# Side-chain swaps in a minibinder against an iron-sulfur cluster assembly accessory protein

The target is an iron-sulfur cluster assembly accessory protein from Gammaproteobacteria. The site consists mostly of β-strands, flanked by a helix and loops, and offers backbone hydrogen-bonding groups along with hydrophobic and charged side chains.

Target sequence: MITVTPAAATQVRTASVQGNAIGLPLRIAIQTKPDGGFHYLMGFDDQEKAGDQKMESEGVTLVVDDASQPLVAGMTLDYVEIDGKLEFVFINPNDPNYRPPQA

Starting binder, 71 residues: RVRLISLADVLARIREAGVEPRDEPSGWRVYFFELDGRPWAYARRRKGRGLFLAEVDEADVEPFKALLRRQ

In silico complex, binder last:
């Protein structure tokens, strides 16, 4: 199950307006990189496929393709300040480069 | 952990740099660009309302295209 923080949900809504994607689910997909890390794809998509898992968090509807489902389990999508800029981050315990937050 | 930039910054960079799109056989129109020295791909469906954004270095280009084909 993916958790979307309130801050991330607000920014997803802003991005959907900018991209003319209001009403579309947020799609997240992962491909393992040659170096063992994860390559993330995030966006809005009007075409859902058989095998997709749908979930909802903070008013955001998410879809995850079959191959990505085990890789996103327990992931949080947050919108946080990094080096003075607010950016989306994937907080993913399945990612080999993950560092858990203190709490 | 992976950072993604805002869509507003992506669109501004594409316009500012005059990025020419590439049409993929998958039906996606893809803009490859750099922002702050990091390589990115912004993809839109040519027919429909889909869009994606990903950081895509040279090793990521084929995995990224494979992900688009899956969509």
């Amino acid at each position: 199950m993916i958790t979307v923080t309130p801050a991330a949900a607000t920014q997803v809504r802003t991005a959907s307006v900018q991209g003319n994607a209001i009403g579309l689910p947020l799609r997240i997909a992962i491909q393992t990189k040659p170096d063992g890390g994860f390559h993330y794809l995030m966006g809005f998509d009007d075409q859902e496929k058989a095998g997709d898992q749908k979930m909802e968090s903070e008013g955001v509807t998410l879809v995850v393709d079959d191959a990505s489902q085990p890789l996103v389990a327990g992931m949080t999508l947050d919108y946080v300040e990094i080096d003075g800029k607010l950016e989306f981050v994937f907080i993913n315990p399945n990612d080999p480069n993950y560092r858990p937050p203190q709490a | 952990r992976v950072r993604l930039i805002s869509l507003a910054d992506v669109l501004a960079r594409i316009r500012e740099a005059g990025v020419e799109p590439r049409d993929e056989p998958s039906g996606w129109r893809v803009y490859f660009f750099e922002l702050d020295g990091r390589p990115w791909a912004y993809a839109r469906r040519r027919k429909g309302r889909g869009l994606f954004l990903a950081e895509v270095d040279e090793a990521d280009v084929e995995p990224f295209k494979a992900l688009l084909r899956r969509q």

The binder pairs with the target backbone in two places. Its N-terminal segment runs along target Phe88 and Phe90, and its fourth strand along target Met42 and Phe44. Its second helix lies against target Gln31, His39 and Leu41.

Everything said here about contacts and binding comes from computed structures, with nothing measured in the lab. Each variant is made from and compared with the reference, meaning the best design so far, which is initially the starting binder.

## The fourth strand and its flanks

Val56Ser replaces a valine in the binder's fourth strand that only grazes target His39. Predicted binding is about the same, and the reference stays. The serine also just brushes His39, which suggests that the interface makes little use of this side chain.

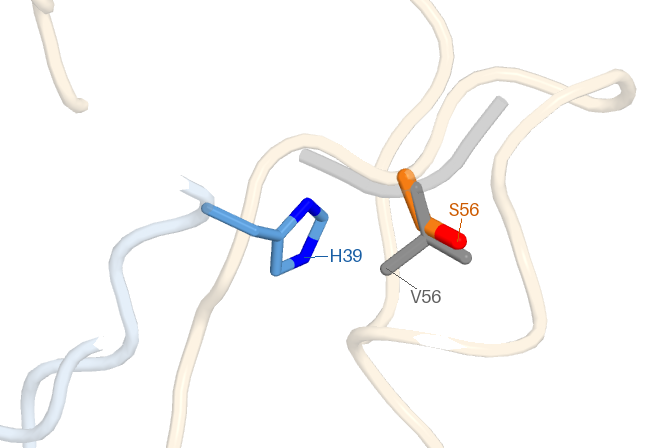
Binder Val56Ser beside target His39, with the old side chain in gray, the new one in orange and the target residue in blue. Here and below, any dashes link polar atoms that lie close in one sampled model; the text goes by what most predictions agree on, which may be fewer bonds.

Ala59Ile enlarges a second-helix residue that has no consistent contact with the target. The variant is expected to bind much like the reference and is not kept. Isoleucine finds no partner either, so its extra hydrophobic surface probably goes unused.

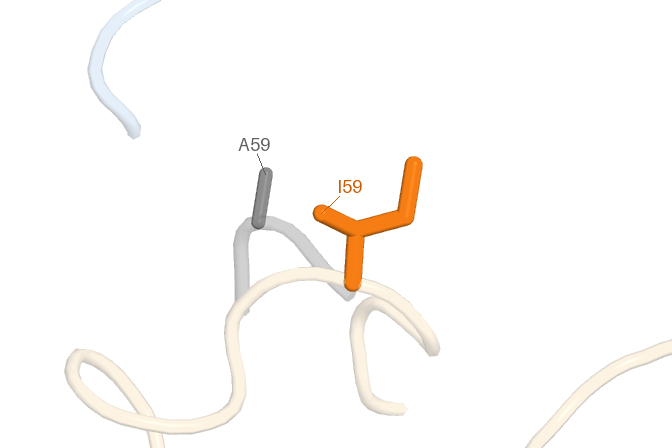
Binder Ala59Ile, with the old binder laid onto the new pose and no target residue near enough to draw.

In the loop before the fourth strand, Arg49Gln changes a residue that hydrogen-bonds to the backbone of target Asn20 and Ile22 and rests against Leu24 and Asp46. No real change in binding is predicted, so arginine stays. Glutamine gives up the first three partners but adds a backbone-to-backbone hydrogen bond with Asp46, which may offset the loss.

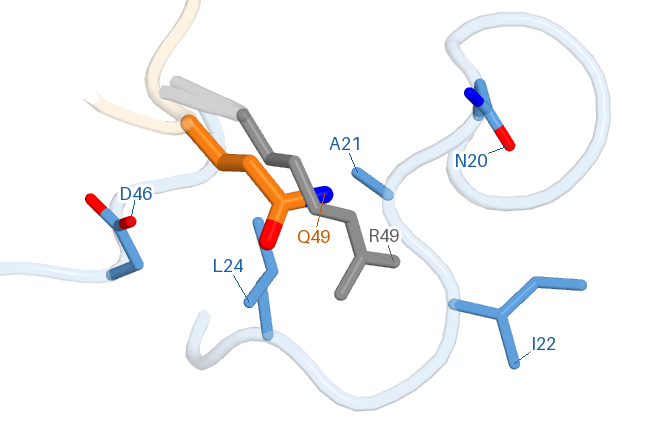
Binder Arg49Gln with target Asn20, Ala21, Ile22, Leu24 and Asp46.

Asp60Gln removes the charge from a second-helix residue lying against target His39. It comes out level with the reference in predicted strength and is set aside. Glutamine keeps the His39 contact, which apparently does not require a carboxylate.

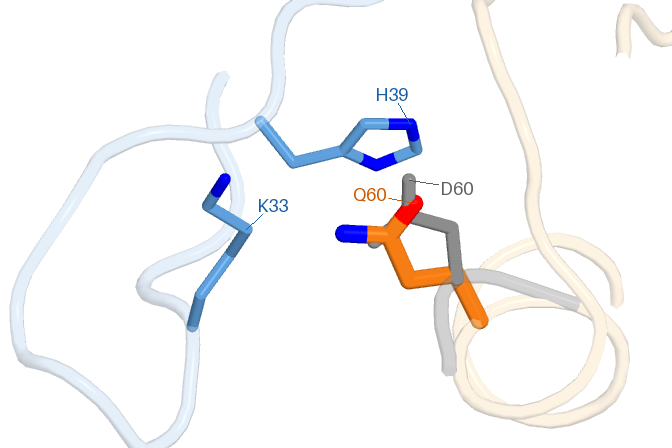
Binder Asp60Gln with target Lys33 and His39.

Gly50Tyr puts a large ring on a loop position that lightly touches target Phe44, Asp45 and Asp46. This variant is expected to be a weaker binder and is dropped. Its placement on the target is too uncertain to describe new contacts. Glycine fits tight spaces and allows unusual backbone angles, and either property could matter on the way into the fourth strand.

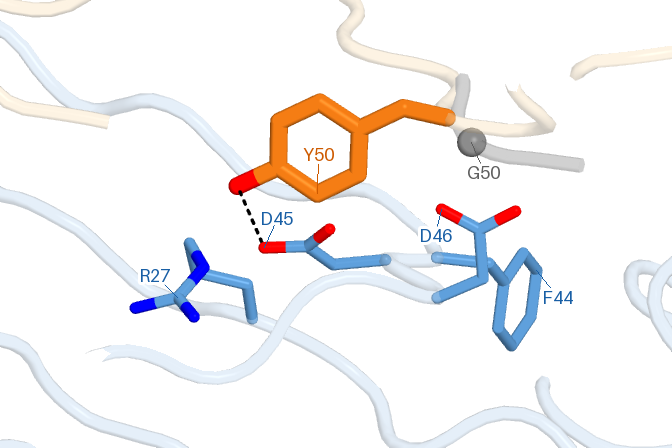
Binder Gly50Tyr with target Arg27, Phe44, Asp45 and Asp46.

## The N-terminal segment and the second helix

Val2Ala trims a residue that sits against target Tyr40 and Phe90 and pairs with the Phe90 backbone. The result is expected to be a stronger binder, and it becomes the reference. Alanine preserves all of those contacts, so valine's branches appear unnecessary. Elsewhere, binder Asp9 gains a salt bridge to target Lys85 while a few other contacts lapse. A smaller side chain may settle more easily against the rings, though the contacts do not clearly explain the gain.

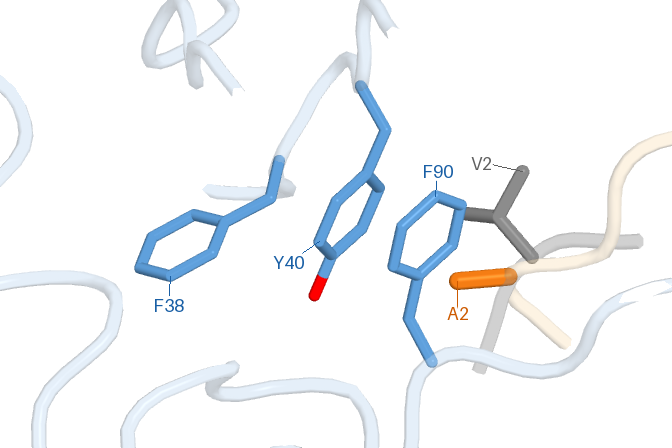
Binder Val2Ala with target Phe38, Tyr40 and Phe90.

Leu4Met alters a first-strand residue that nestles against target Met42 and Phe90 and pairs with the Phe88 backbone. Predicted binding hardly moves, and leucine is retained. Methionine keeps these interactions and also packs against Phe88. Either medium-sized hydrophobic side chain seems to fill the space adequately.

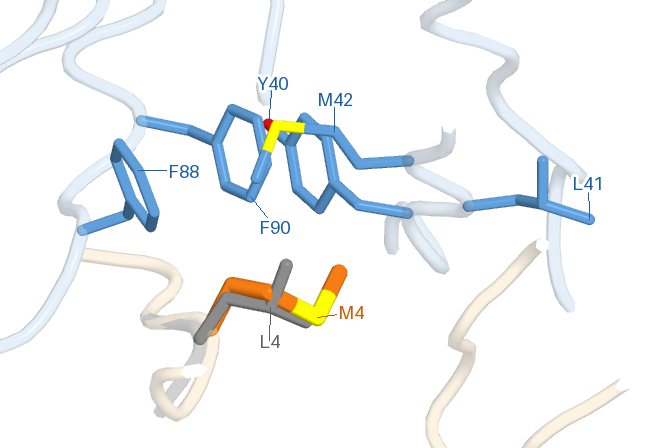
Binder Leu4Met with target Tyr40, Leu41, Met42, Phe88 and Phe90.

On the second helix, Leu67Phe replaces a leucine that leans on target Gln31 in the reference. A much stronger binder is expected, and the swap is carried forward with Val2Ala. The phenylalanine lies against target Ala29 and Leu41, exchanging a polar neighbor for two hydrophobic ones. A broad ring probably covers this patch better, since the small alanine leaves room above the strand.

Nearby, binder Asp57 gains a salt bridge to target Lys33, and the backbone of binder Pro63 gains a hydrogen bond to target Gln31. Part of the benefit may therefore come from how the whole helix sits.

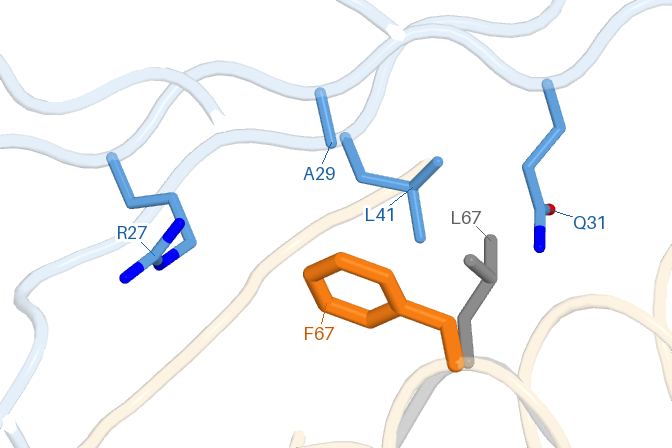
Binder Leu67Phe with target Arg27, Ala29, Gln31 and Leu41.

## Along the edges of the paired strands

Ile5Pro changes a first-strand residue in marginal contact with target Glu87 and Phe88. The variant is expected to bind about as well as the reference and is not adopted. Proline makes the same light contacts. It often disrupts strands because it lacks a backbone NH, but may be tolerated here because the strand is ending.

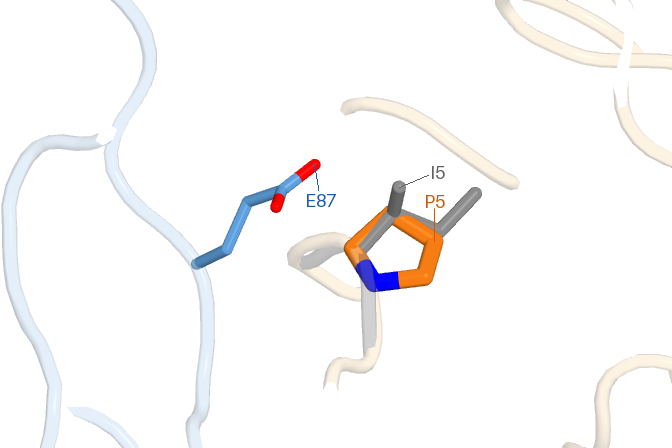
Binder Ile5Pro with target Glu87.

Glu55Leu makes a fourth-strand position hydrophobic, where the glutamate engages target His39 through its own backbone. The prediction is a weaker binder, so glutamate stays. Leucine keeps that hydrogen bond, and the local contacts do not explain the decline. Farther away, the salt bridge from binder Arg38 to target Glu87 disappears, but Ile5Pro loses it too without a predicted penalty.

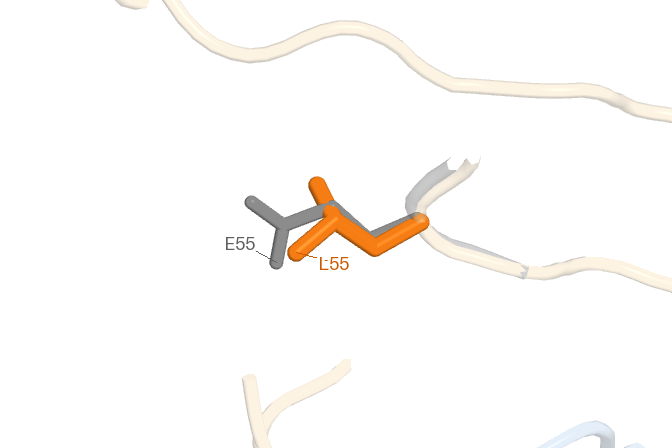
Binder Glu55Leu, with no target residue close enough to be drawn.

Arg1Ser shortens the binder's first residue, which touches target Val89 in the starting design but has no stable partner in the current reference. This one is expected to be a stronger binder, making Arg1Ser + Val2Ala + Leu67Phe the reference. Serine has no stable partner either, and nothing else shifts, so the contacts offer no explanation. Shedding a long, charged side chain with no job at the interface might help, but that is conjecture.

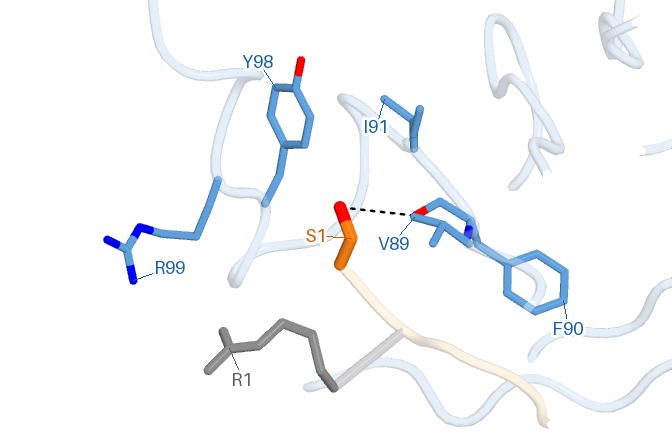
Binder Arg1Ser, with the old binder laid onto the new pose, near target Val89, Phe90, Ile91, Tyr98 and Arg99.

In the second strand, Leu35Phe enlarges a residue that only just reaches target Lys85. Expected binding is essentially unchanged, as is the reference. The ring now packs against Lys85, but binder Asp9 loses its salt bridge to that same lysine. One interaction may simply be replacing the other.

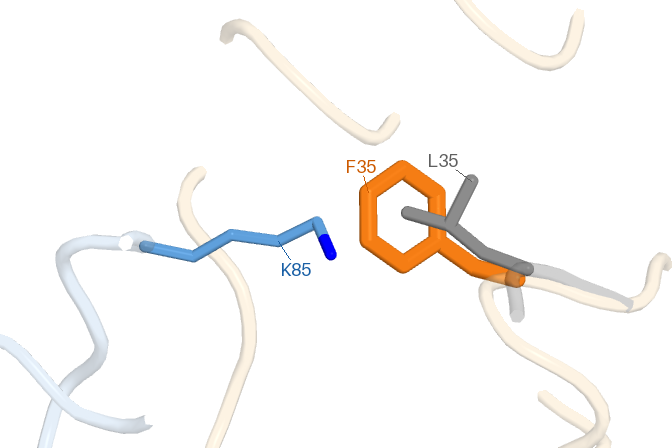
Binder Leu35Phe with target Lys85.

## The surface around target Gly43

Phe52Gly removes a fourth-strand ring that covers target Arg27, Met42 and Gly43. The variant is expected to be a weaker binder and is discarded. Glycine is left with only glancing contact to Met42 and Gly43. Because target Gly43 has no side chain, the binder probably has to supply the bulk that fills this part of the interface.

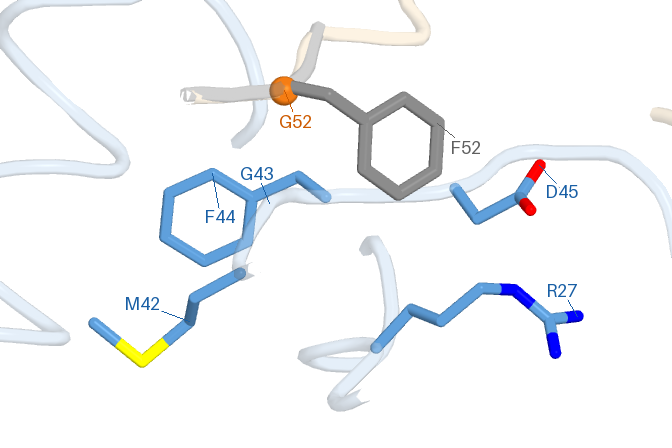
Binder Phe52Gly with target Arg27, Met42, Gly43, Phe44 and Asp45.

Phe52Tyr adds a hydroxyl to that same ring over target Arg27, Met42 and Gly43. Here the prediction is a tie, and phenylalanine remains. Tyrosine still covers Arg27 and Gly43, and hydrogen-bonds to target Arg27 and Asp45. Meanwhile, binder Arg45 moves its salt bridge from target Asp46 to Asp45. The new hydrogen bonds may only repay the cost of taking those polar groups away from water, leaving the ring as the useful part.

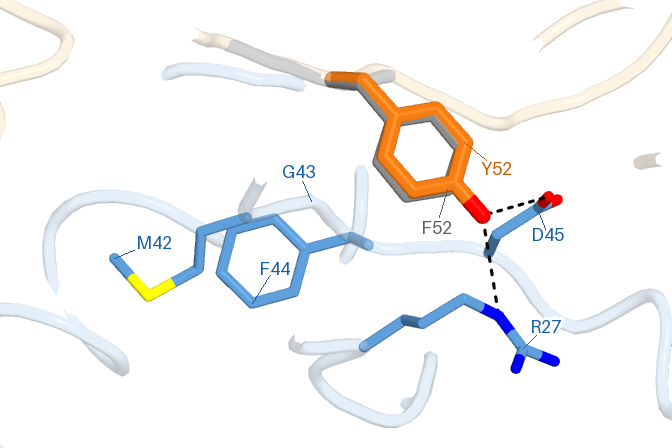
Binder Phe52Tyr with target Arg27, Met42, Gly43, Phe44 and Asp45.

## In and beside the first and fourth strands

Ser6Phe places a ring in the loop after the first strand, where serine lightly touches target Gln11, Tyr79 and Leu86. A much weaker binder is expected, and serine stays. The phenylalanine does pack against Tyr79 and Leu86, so added contact is no guarantee of improvement. The ring may crowd the junction, or serine may be needed to cap the binder's first helix, which begins at the next residue.

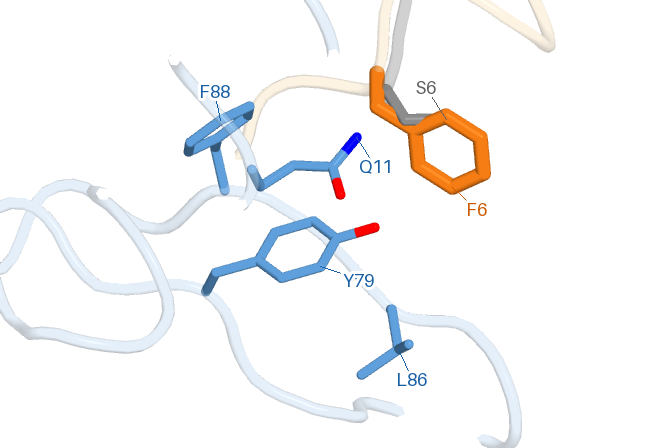
Binder Ser6Phe with target Gln11, Tyr79, Leu86 and Phe88.

Arg3Trp replaces a first-strand arginine that lies along target Ile82 and forms a salt bridge with target Glu87. It is expected to be a far weaker binder and is not kept. Tryptophan loses both interactions and merely skims target Glu87, Phe88 and Val89. Arginine likely suits this spot because it combines a flexible hydrocarbon stem with a positive tip, and the rigid indole has neither.

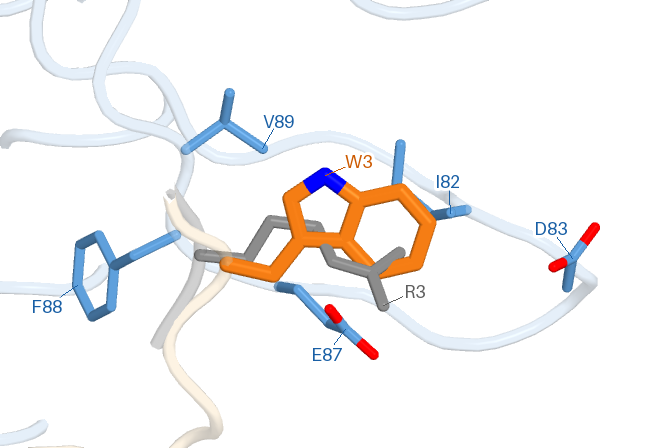
Binder Arg3Trp with target Ile82, Asp83, Glu87, Phe88 and Val89.

Leu53Arg introduces a charge at a fourth-strand residue whose backbone pairs with that of target Met42. Binding is predicted to be comparable, and the reference stands. Arginine makes the same backbone hydrogen bond, which is probably why such a different side chain is tolerated.

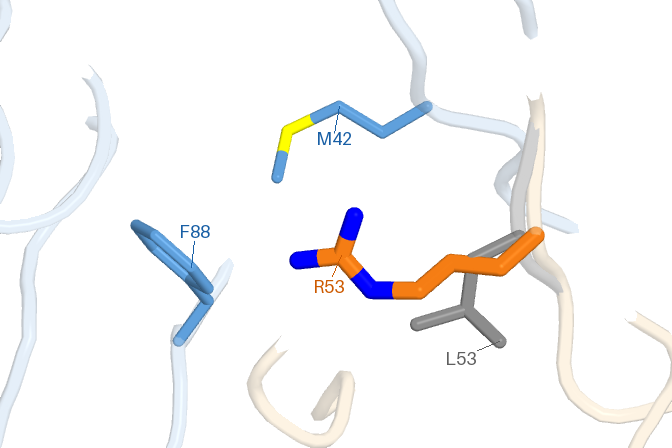
Binder Leu53Arg with target Met42 and Phe88.

Arg3Leu puts a smaller, aliphatic residue in place of the arginine that contacts target Ile82 and Glu87. A far weaker binder is expected, so arginine is retained. Leucine packs against target Ile82 and Val89 but cannot form the salt bridge. Since both swaps at this position lose that bridge, and hydrophobic packing does not rescue this one, the positive charge is the likeliest missing ingredient.

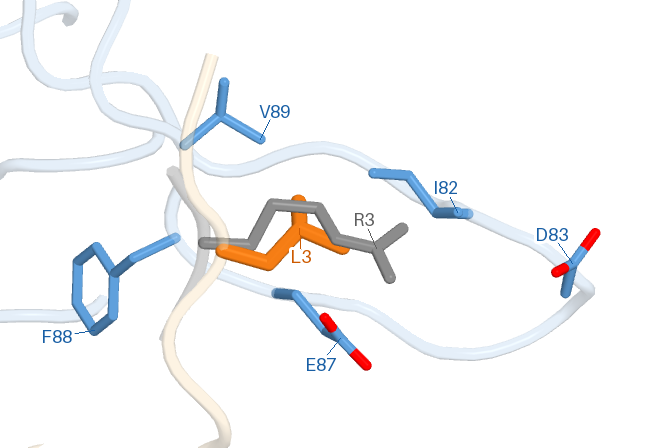
Binder Arg3Leu with target Ile82, Asp83, Glu87, Phe88 and Val89.

## The interface as a whole

The best design of the series is Arg1Ser + Val2Ala + Leu67Phe. It is expected to be a much stronger binder than the starting design, and its interface is modelled with confidence.

Final sequence: SARLISLADVLARIREAGVEPRDEPSGWRVYFFELDGRPWAYARRRKGRGLFLAEVDEADVEPFKAFLRRQ

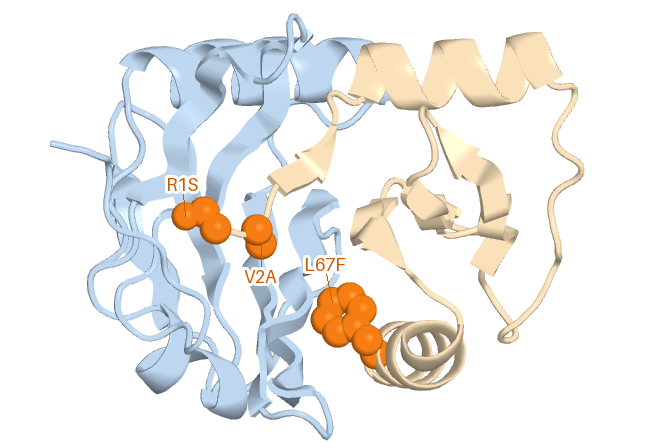
The whole final complex, with the target in pale blue, the binder in pale orange and the side chains that differ from the start as orange spheres.

The predictions favor a binder that keeps both stretches of backbone pairing, with binder positions 2 and 4 against target Phe90 and Phe88, and positions 51 and 53 against target Phe44 and Met42. On that framework, they favor an aromatic ring at binder position 67 over target Ala29 and Leu41, and phenylalanine or tyrosine at position 52 over target Arg27 and Gly43. Binder position 3 does best with arginine reaching target Glu87, while position 4 accepts leucine or methionine.

Small residues are preferred at the binder's N-terminus and at two loop positions next to the paired strands: Ser1, Ala2, Ser6 and Gly50. The swaps tried at binder positions 5, 35, 49, 53, 56, 59 and 60 leave predicted binding about the same, although each was sampled with only one alternative.

The changes to avoid, according to the predictions, are bulky rings at binder positions 6 and 50, removal of the ring at 52, hydrophobic replacements for Arg3 and, for less clear reasons, leucine in place of Glu55.